How can a small protein grip a surface that mixes backbone hydrogen-bonding groups, greasy side chains and charges? That is the problem at this site on a siderophore-interacting protein C-terminal domain-containing protein from Leucobacter, where a hydrophobic strand lies near a helix bearing both aromatic and charged residues. All structures and binding effects described here are predicted by computation, and none was measured in a laboratory.

The target sequence: MDPDDSATTDPRTHAEHDHGHLDCVLAAGDISDLPGLRAWCASLPRHSYGQIFIEVFTPFQIQPLDAPHHVGVTWLCREERRPSTRPGIGVPRGQTLADAVDAWLSEWIRADPHSWHFMLWMGARSSSVMRSFWRRVEAEVDQLWSGEMSR

The starting design, a 63-residue minibinder: SFRGLSPEVQAILDRLMASSDKEERKELARQILAQIKKEMKGDKGATFDFDFVRFVYEVIKAQ

In silico complex, binder last:
């Protein structure tokens, strides 16, 4: 039986033809998440679009990731973010990743509550920075829901 | 119609759409919200769809 993907869906409007918001994805992880991210990418429809952010320590850890063609994959290398003029001060593990996800949400999602229409894979949970970040995202979603109820 | 819902959420939604009992519909809508929140904490990924959540809250508020 055919699912309602874009190849088999009757046209109704221009927005429904795109199926864009239903097929939008965002994922964030670190190197330890790579097996899970690969499995998740394999489960995505071929027409998915969006972004995957992966934090590693050095560029040598970058590996192939088979994601749908329109899903961007960005590798964030913590070593490249450490300025030599700050001895002993580095970016905590997960901070580069959290900043990237936060910027993406601000650019594409937060301006309009109706843009909260995407699948989110919440990884890098071994990082306390990322666990705190995900809790703030969850609280933000709860605030949106509470605002709809408080009439 | 709403797309991207997990099988668990879809099953509850199907029951909600088949029900004409206001109290049953409200309870099923609350179960949908609980399931979505559970999925946000899991490893399967979570669908964030404001229009769907708005529909669910309208069922809860209906009188």
């Amino acid at each position: 039986m055919d699912p309602d993907d874009s190849a088999t869906t009757d046209p109704r409007t221009h927005a429904e033809h795109d199926h864009g918001h239903l097929d939008c994805v965002l994922a964030a992880g670190d190197i330890s998440d790579l097996p899970g991210l690969r499995a998740w990418c394999a489960s995505l429809p071929r027409h998915s679009y969006g972004q995957i952010f992966i934090e590693v320590f050095t560029p040598f850890q970058i590996q192939p990731l088979d994601a749908p063609h329109h899903v961007g994959v960005t590798w964030l290398c913590r070593e490249e973010r450490r300025p030599s003029t700050r001895p002993g001060i580095g970016v905590p593990r997960g901070q580069t990743l959290a900043d990237a996800v936060d910027a993406w949400l601000s650019e594409w999602i937060r301006a309009d509550p109706h843009s909260w229409h995407f699948m989110l894979w919440m990884g890098a949970r071994s990082s306390s920075v990322m666990r705190s970040f995900w809790r703030r995202v969850e609280a933000e979603v709860d605030q949106l829901w509470s605002g709809e109820m408080s009439r | 119609s709403f797309r991207g819902l997990s099988p668990e959420v879809q099953a509850i939604l199907d029951r909600l759409m088949a029900s004409s009992d206001k109290e049953e519909r409200k309870e099923l809508a609350r179960q949908i919200l609980a399931q979505i929140k559970k999925e946000m904490k899991g490893d399967k990924g979570a669908t964030f769809d404001f229009d769907f959540v708005r529909f669910v809250y309208e069922v809860i508020k209906a009188q």

Each variant makes one swap in the parent, meaning the best design so far.

Binder Arg3, in a loop, only grazes target Leu22. What does Arg3 to Lys do? The variant scores about level with the parent, so arginine stays. Lys3 just brushes target Pro45, and binder Lys44 gains a backbone hydrogen bond to target Arg125. Exchanging positive side chains at so loose a contact probably changes little.

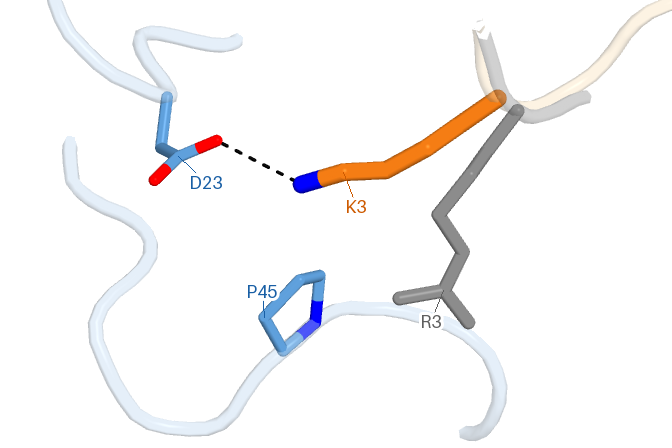
Arg3 to Lys near target Asp23 and Pro45, with the parent laid onto the new pose, the old side chain gray, the new one orange and target residues blue. Each close-up shows one of several predicted models, with close polar atoms joined by dashes; the text goes by what most predictions agree on, which may be fewer bonds.

Binder Lys37, in helix 2, forms a salt bridge with target Asp142. What follows from Lys37 to Leu? Predicted binding is essentially unchanged, and the swap is not kept. Leu37 has no lasting target contact, while binder Lys44 and Arg54 gain hydrogen bonds to target Arg125 and Trp116, respectively. The bridge may be worth little, or these bonds may offset its loss.

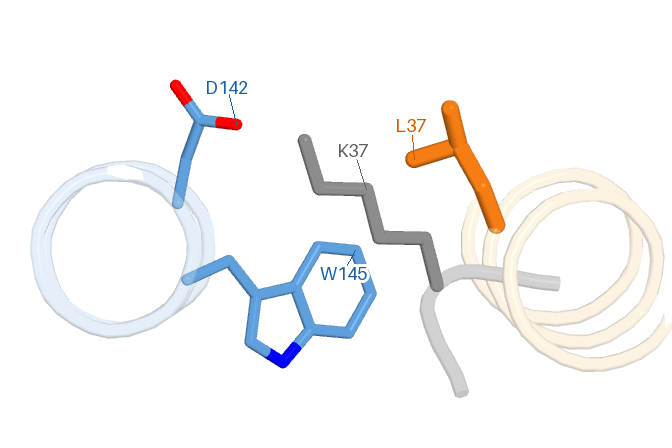
Lys37 to Leu, with target Asp142 and Trp145.

Binder Phe50, in helix 3, lies against target Trp116 and Glu148 and shares a backbone hydrogen bond with that tryptophan. How does Phe50 to Glu fare? It is predicted to weaken binding and is dropped. The variant cannot be placed reliably on the target. A likely cause is the exchange of an aromatic ring for a negative charge near target Glu148.

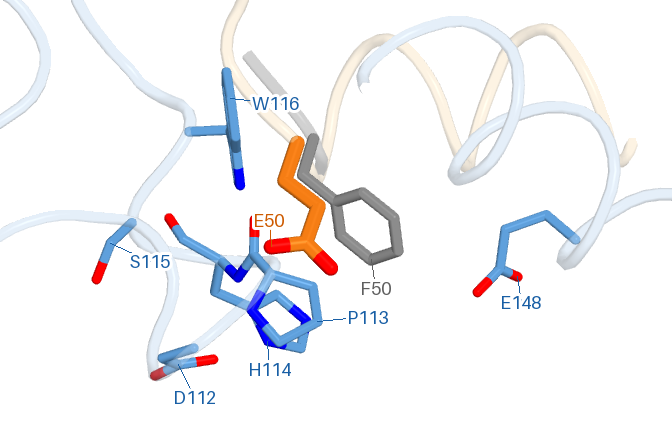
Phe50 to Glu, laid onto the parent's pose, with target residues including Pro113, Trp116 and Glu148.

Lys37 to Ala trims away the binder side chain that pairs with target Asp142. What is the effect? The variant is expected to bind about as well as the parent, which stays. Ala37 makes no steady contact, and the binder shifts on the target. As with leucine, the salt bridge looks dispensable.

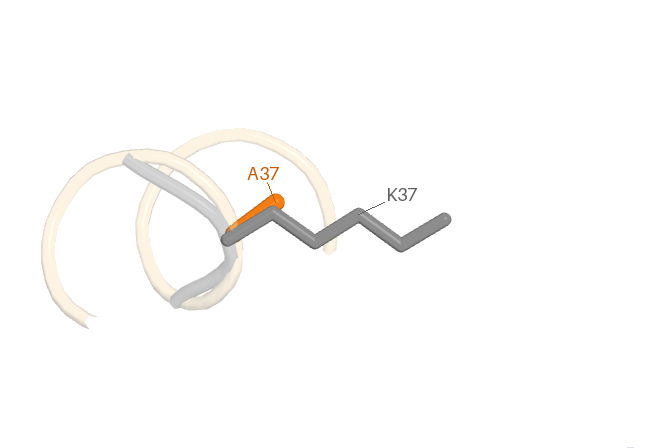
Lys37 to Ala, with the parent laid onto the new pose and no target residue near enough to draw.

Phe48, in the binder's strand, pairs backbones with target Phe118 and rests on target Leu120 and Val141. What comes of Phe48 to Leu? This variant is a better predicted binder and becomes the parent. The pose shifts, and the Leu48 backbone now bonds to target Leu120, two residues along the strand. The smaller side chain may let the strands settle into a better-fitting alignment.

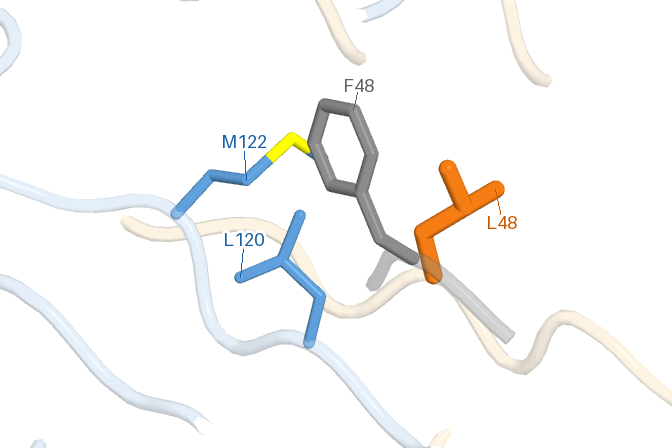
Phe48 to Leu, with the parent laid onto the new pose, beside target Leu120 and Met122.

The backbone of binder Gly42, in a loop, hydrogen-bonds to target Arg125. What happens with Gly42 to Asn? It scores below the parent, so glycine remains. The bond survives, while binder Arg3 gains a salt bridge with target Asp23 and binder Asp49 loses contact with target Leu22. These contacts offer no clear explanation, though the loop may need glycine's freedom to bend.

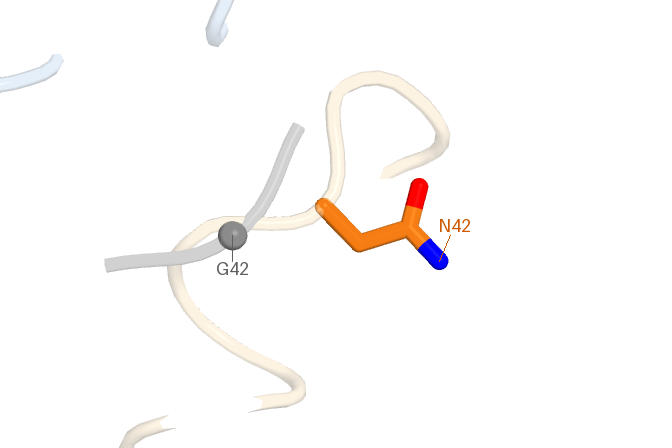
Gly42 to Asn, with no target residue close enough to show.

Binder Leu48 pairs its backbone with that of target Leu120. How does Leu48 to Pro compare? It is expected to be a far weaker binder and is discarded. No dependable pose emerges. Proline lacks the amide hydrogen used in strand pairing and restricts the backbone, so it probably disrupts the link between the two strands.

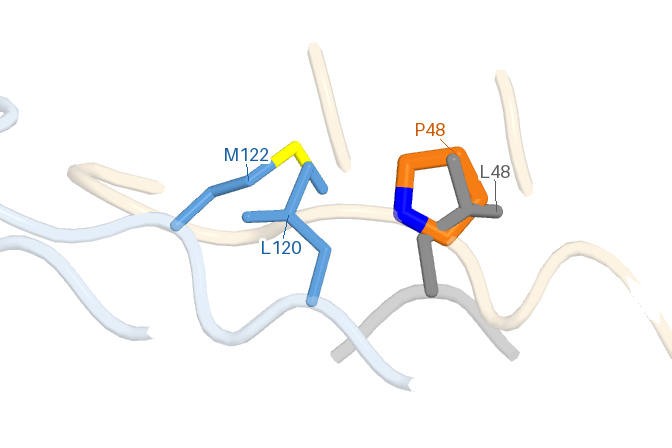
Leu48 to Pro, laid onto the parent's pose, with target Leu120 and Met122.

In the current parent, binder Arg3 hydrogen-bonds to the backbone of target Leu22 and leans on target Pro45. What does Arg3 to Ser bring? The swap is predicted to impair binding and is left behind. Ser3 only skims target Ser43, Pro45 and Met119. Lysine was tolerated in the earlier pose, so serine may lack the reach or charge useful here.

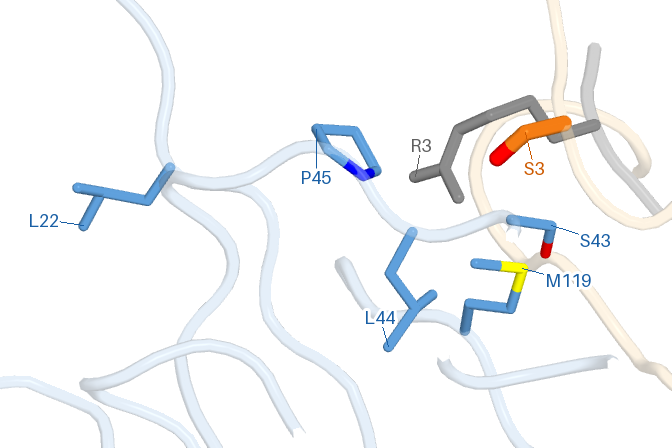
Arg3 to Ser, with target Leu22, Ser43, Leu44, Pro45 and Met119.

Asp49, in the binder's strand, sits against target Leu22 and Met119. What is the result of Asp49 to Phe? The variant is a poorer predicted binder, and aspartate stays. Phe49 touches the same residues, so the contacts do not explain the drop. Hydrophobic neighbors are no guarantee that a hydrophobic swap will help.

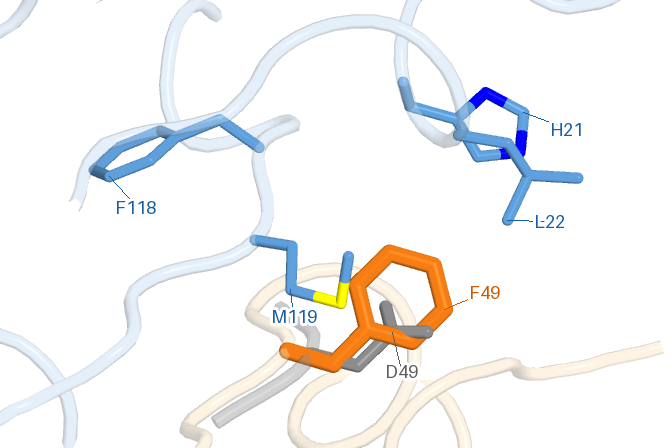
Asp49 to Phe, with target His21, Leu22, Phe118 and Met119.

Binder Lys41, in helix 2, scarcely reaches target Arg125. Where does Lys41 to Arg rank? It scores above the parent and is carried forward. Arg41 forms a salt bridge with target Glu138, although it also approaches the positive target Arg135. The attraction between its broad guanidinium group and the carboxylate presumably outweighs that repulsion.

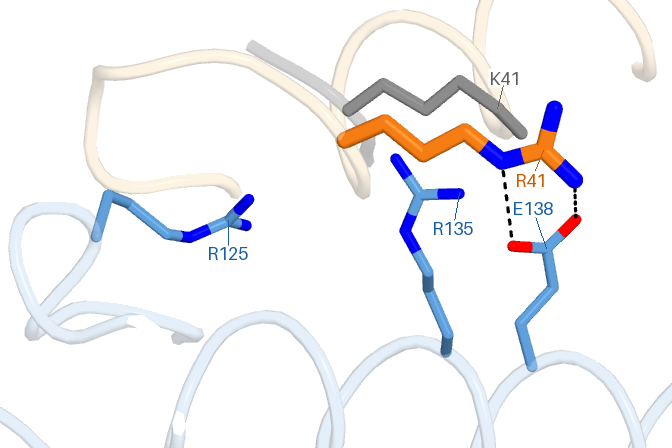
Lys41 to Arg, with target Arg125, Arg135 and Glu138.

Binder Arg54, in helix 3, lies against target Trp145. What does Arg54 to Asn change? Predicted binding stays about the same, and the parent is retained. The shorter Asn54 makes no persistent target contact, which suggests that the arginine's packing contributes little in this parent.

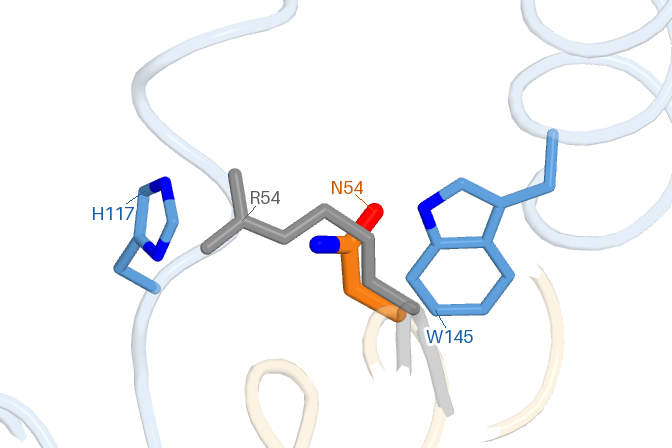
Arg54 to Asn, with target His117 and Trp145.

Binder Phe50 now nestles among target Trp116, Phe118, Leu120 and Val141, pairing backbones with Phe118. How does Phe50 to Trp perform? It scores on a par with the parent and is not adopted. Trp50 keeps the pairing, touches target Ile109, Pro113, Phe118, Val141 and Leu144, and adds a backbone hydrogen bond to target Trp145. Packing elsewhere also rearranges. Given the glutamate result, this spot seems to favor a large hydrophobic ring, with either one serving.

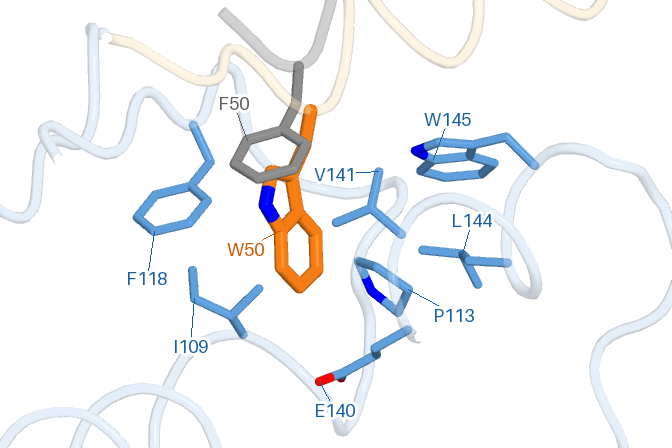
Phe50 to Trp, with target residues including Ile109, Pro113, Phe118, Val141, Leu144 and Trp145.

Ala46, in the binder's strand, shares a backbone hydrogen bond with target Met122. What about Ala46 to Phe? The variant is neither a better nor a poorer predicted binder, so alanine stays. Phe46 keeps the bond and lays its ring against that methionine. The backbone probably does most of the work at this position.

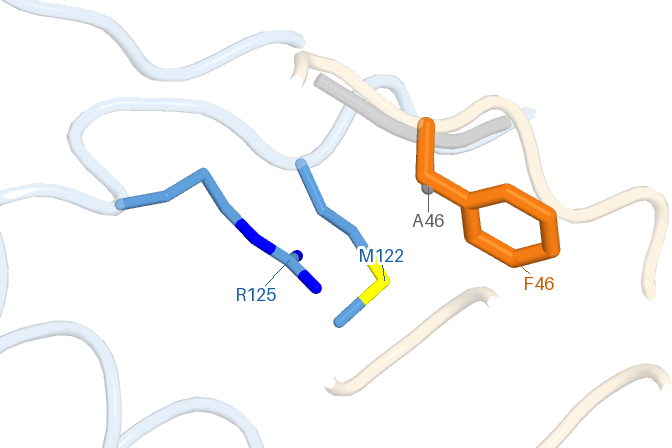
Ala46 to Phe, with target Met122 and Arg125.

Next along the binder's strand, Thr47 touches target Met119. How does Thr47 to Tyr turn out? It is expected to be a weaker binder and is set aside. Tyr47 contacts target Trp40 and Trp121 instead, and binder Lys44 gains a backbone hydrogen bond to target Arg125. These additions apparently fail to make up for leaving the methionine.

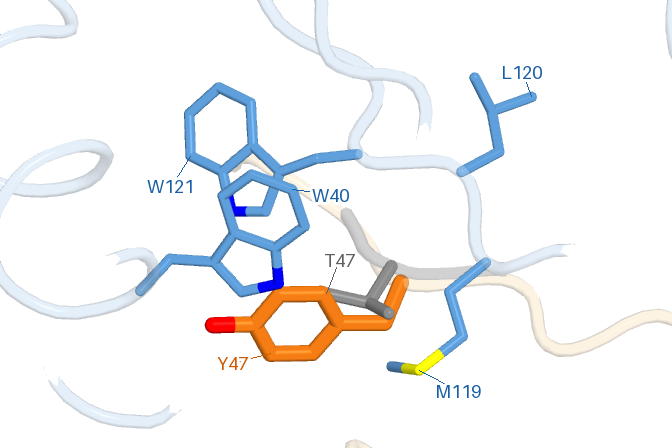
Thr47 to Tyr, with target Trp40, Met119, Leu120 and Trp121.

And what of Thr47 to Met, at the same binder contact with target Met119? This variant scores about even with the parent, which is kept. Met47 holds on to target Met119 and reaches target Trp121, while binder Arg3 loses its packing against target Pro45. Preserving the methionine contact may be why this flexible chain is tolerated where tyrosine is not.

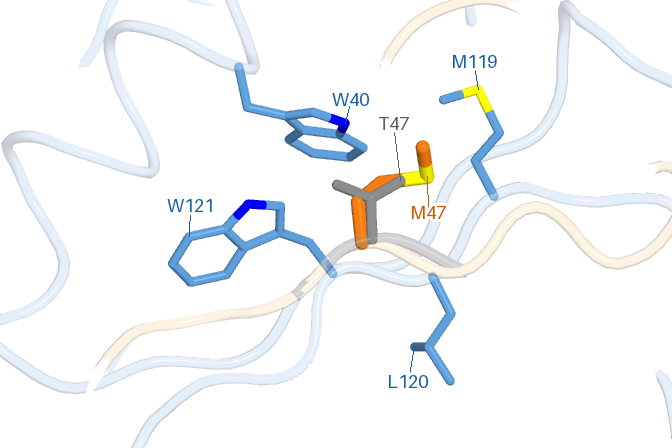
Thr47 to Met, with target Trp40, Met119, Leu120 and Trp121.

Binder Lys37 now rests on target Glu138 as well as bridging to target Asp142. What follows from Lys37 to Asn? It is predicted to weaken binding, so lysine remains. Asn37 hardly reaches target Glu138, and binder Arg41 loses its salt bridge to that residue. Leucine and alanine were tolerated in a parent with another pose and no Arg41, so the cost may lie in these newer contacts.

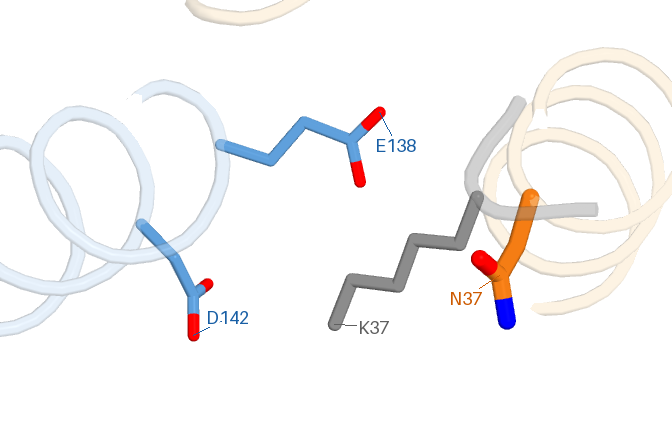
Lys37 to Asn, with target Glu138 and Asp142.

Binder Arg41 pairs with target Glu138 and lies near target Arg135. What does reversing the charge, Arg41 to Glu, do? Predicted binding hardly moves, and arginine is retained. Glu41 forms a salt bridge with target Arg135, binder Lys37 forms one with target Glu138, and binder Leu48 gains packing against target Met122. With both charges on offer, either sign can apparently find a partner.

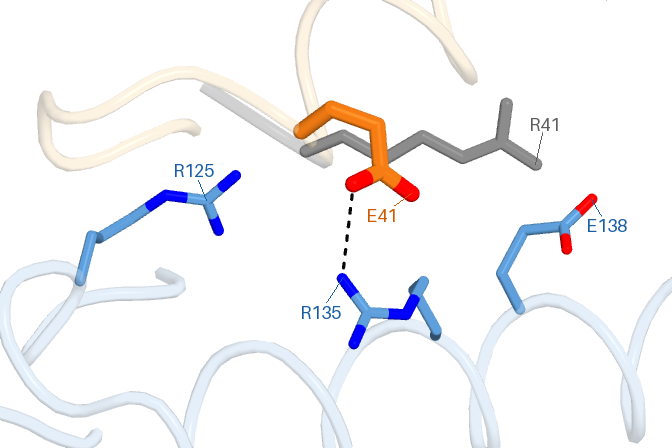
Arg41 to Glu, with target Arg125, Arg135 and Glu138.

Gly45, in the loop before the binder's strand, makes only glancing contact with target Trp121, Met122, Gly123 and Arg125. How does Gly45 to Pro fare? It is a far better predicted binder and becomes the parent. Pro45 sits against target Trp121, though binder Asp49 loses contact with target Met119. Proline's ring suits an aromatic face, and its stiffness may hold the loop ready for strand pairing. Unlike position 48, this position has no backbone pairing to lose.

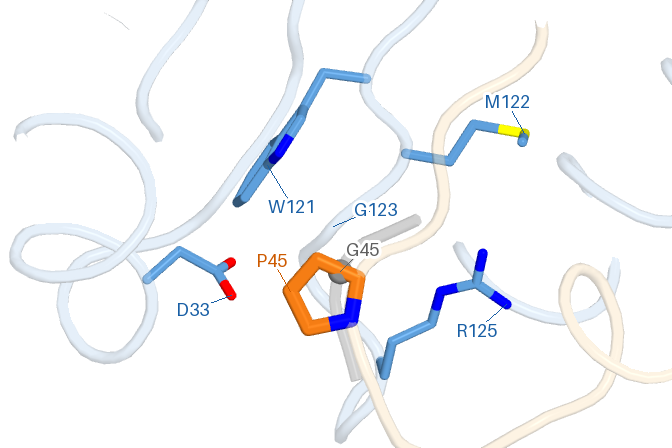
Gly45 to Pro, with target Asp33, Trp121, Met122, Gly123 and Arg125.

Binder Met40, in helix 2, contacts target Met122 and Glu138, and its backbone bonds to target Arg125. What comes of Met40 to Ile? The swap is predicted to strengthen binding and is kept. Ile40 preserves those contacts and adds target Trp134. Binder Leu48, Asp49 and Tyr57 gain packing against target Met122, Met119 and Asp142, respectively, while binder Lys37 and Arg41 lose their salt bridges. The branched side chain may give a snugger fit that is worth more than those charge pairs.

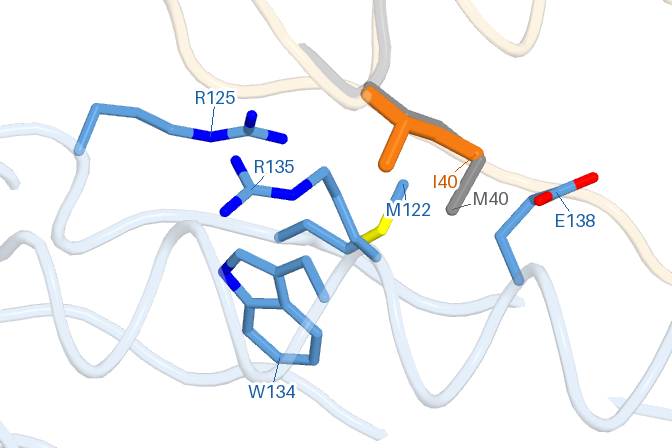
Met40 to Ile, with target Met122, Arg125, Trp134, Arg135 and Glu138.

The best design overall combines Phe48 to Leu, Lys41 to Arg, Gly45 to Pro and Met40 to Ile. It is expected to be a far stronger binder than the starting design, and its interface is modelled with confidence.

Its sequence: SFRGLSPEVQAILDRLMASSDKEERKELARQILAQIKKEIRGDKPATLDFDFVRFVYEVIKAQ

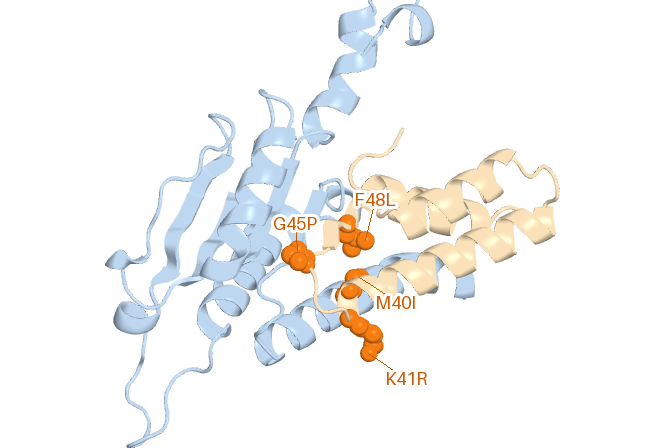
The whole final complex, with the target pale blue, the binder pale orange and side chains that differ from the start as orange spheres.

The predictions favor a binder that pairs a strand with the target's, joining binder Ala46, Leu48 and Phe50 to the backbones of target Met122, Leu120 and Phe118. Around that pairing they favor well-fitted hydrophobic side chains on the binder: isoleucine at 40 against target Trp134, proline at 45 against target Trp121, leucine over phenylalanine at 48, and an aromatic ring at 50. Threonine or methionine suits binder position 47, and arginine or glutamate suits 41, although individual salt bridges appear expendable. Binder Val53, Tyr57, Ile60 and Lys61 cover the target helix around Trp145 and Met149, but no swap probes them.

In the binder, the predictions argue against proline at 48, glutamate at 50, tyrosine at 47 and phenylalanine at 49. They also favor keeping Gly42 and, in the shifted pose, keeping the long side chains of Arg3 and Lys37 over short polar ones.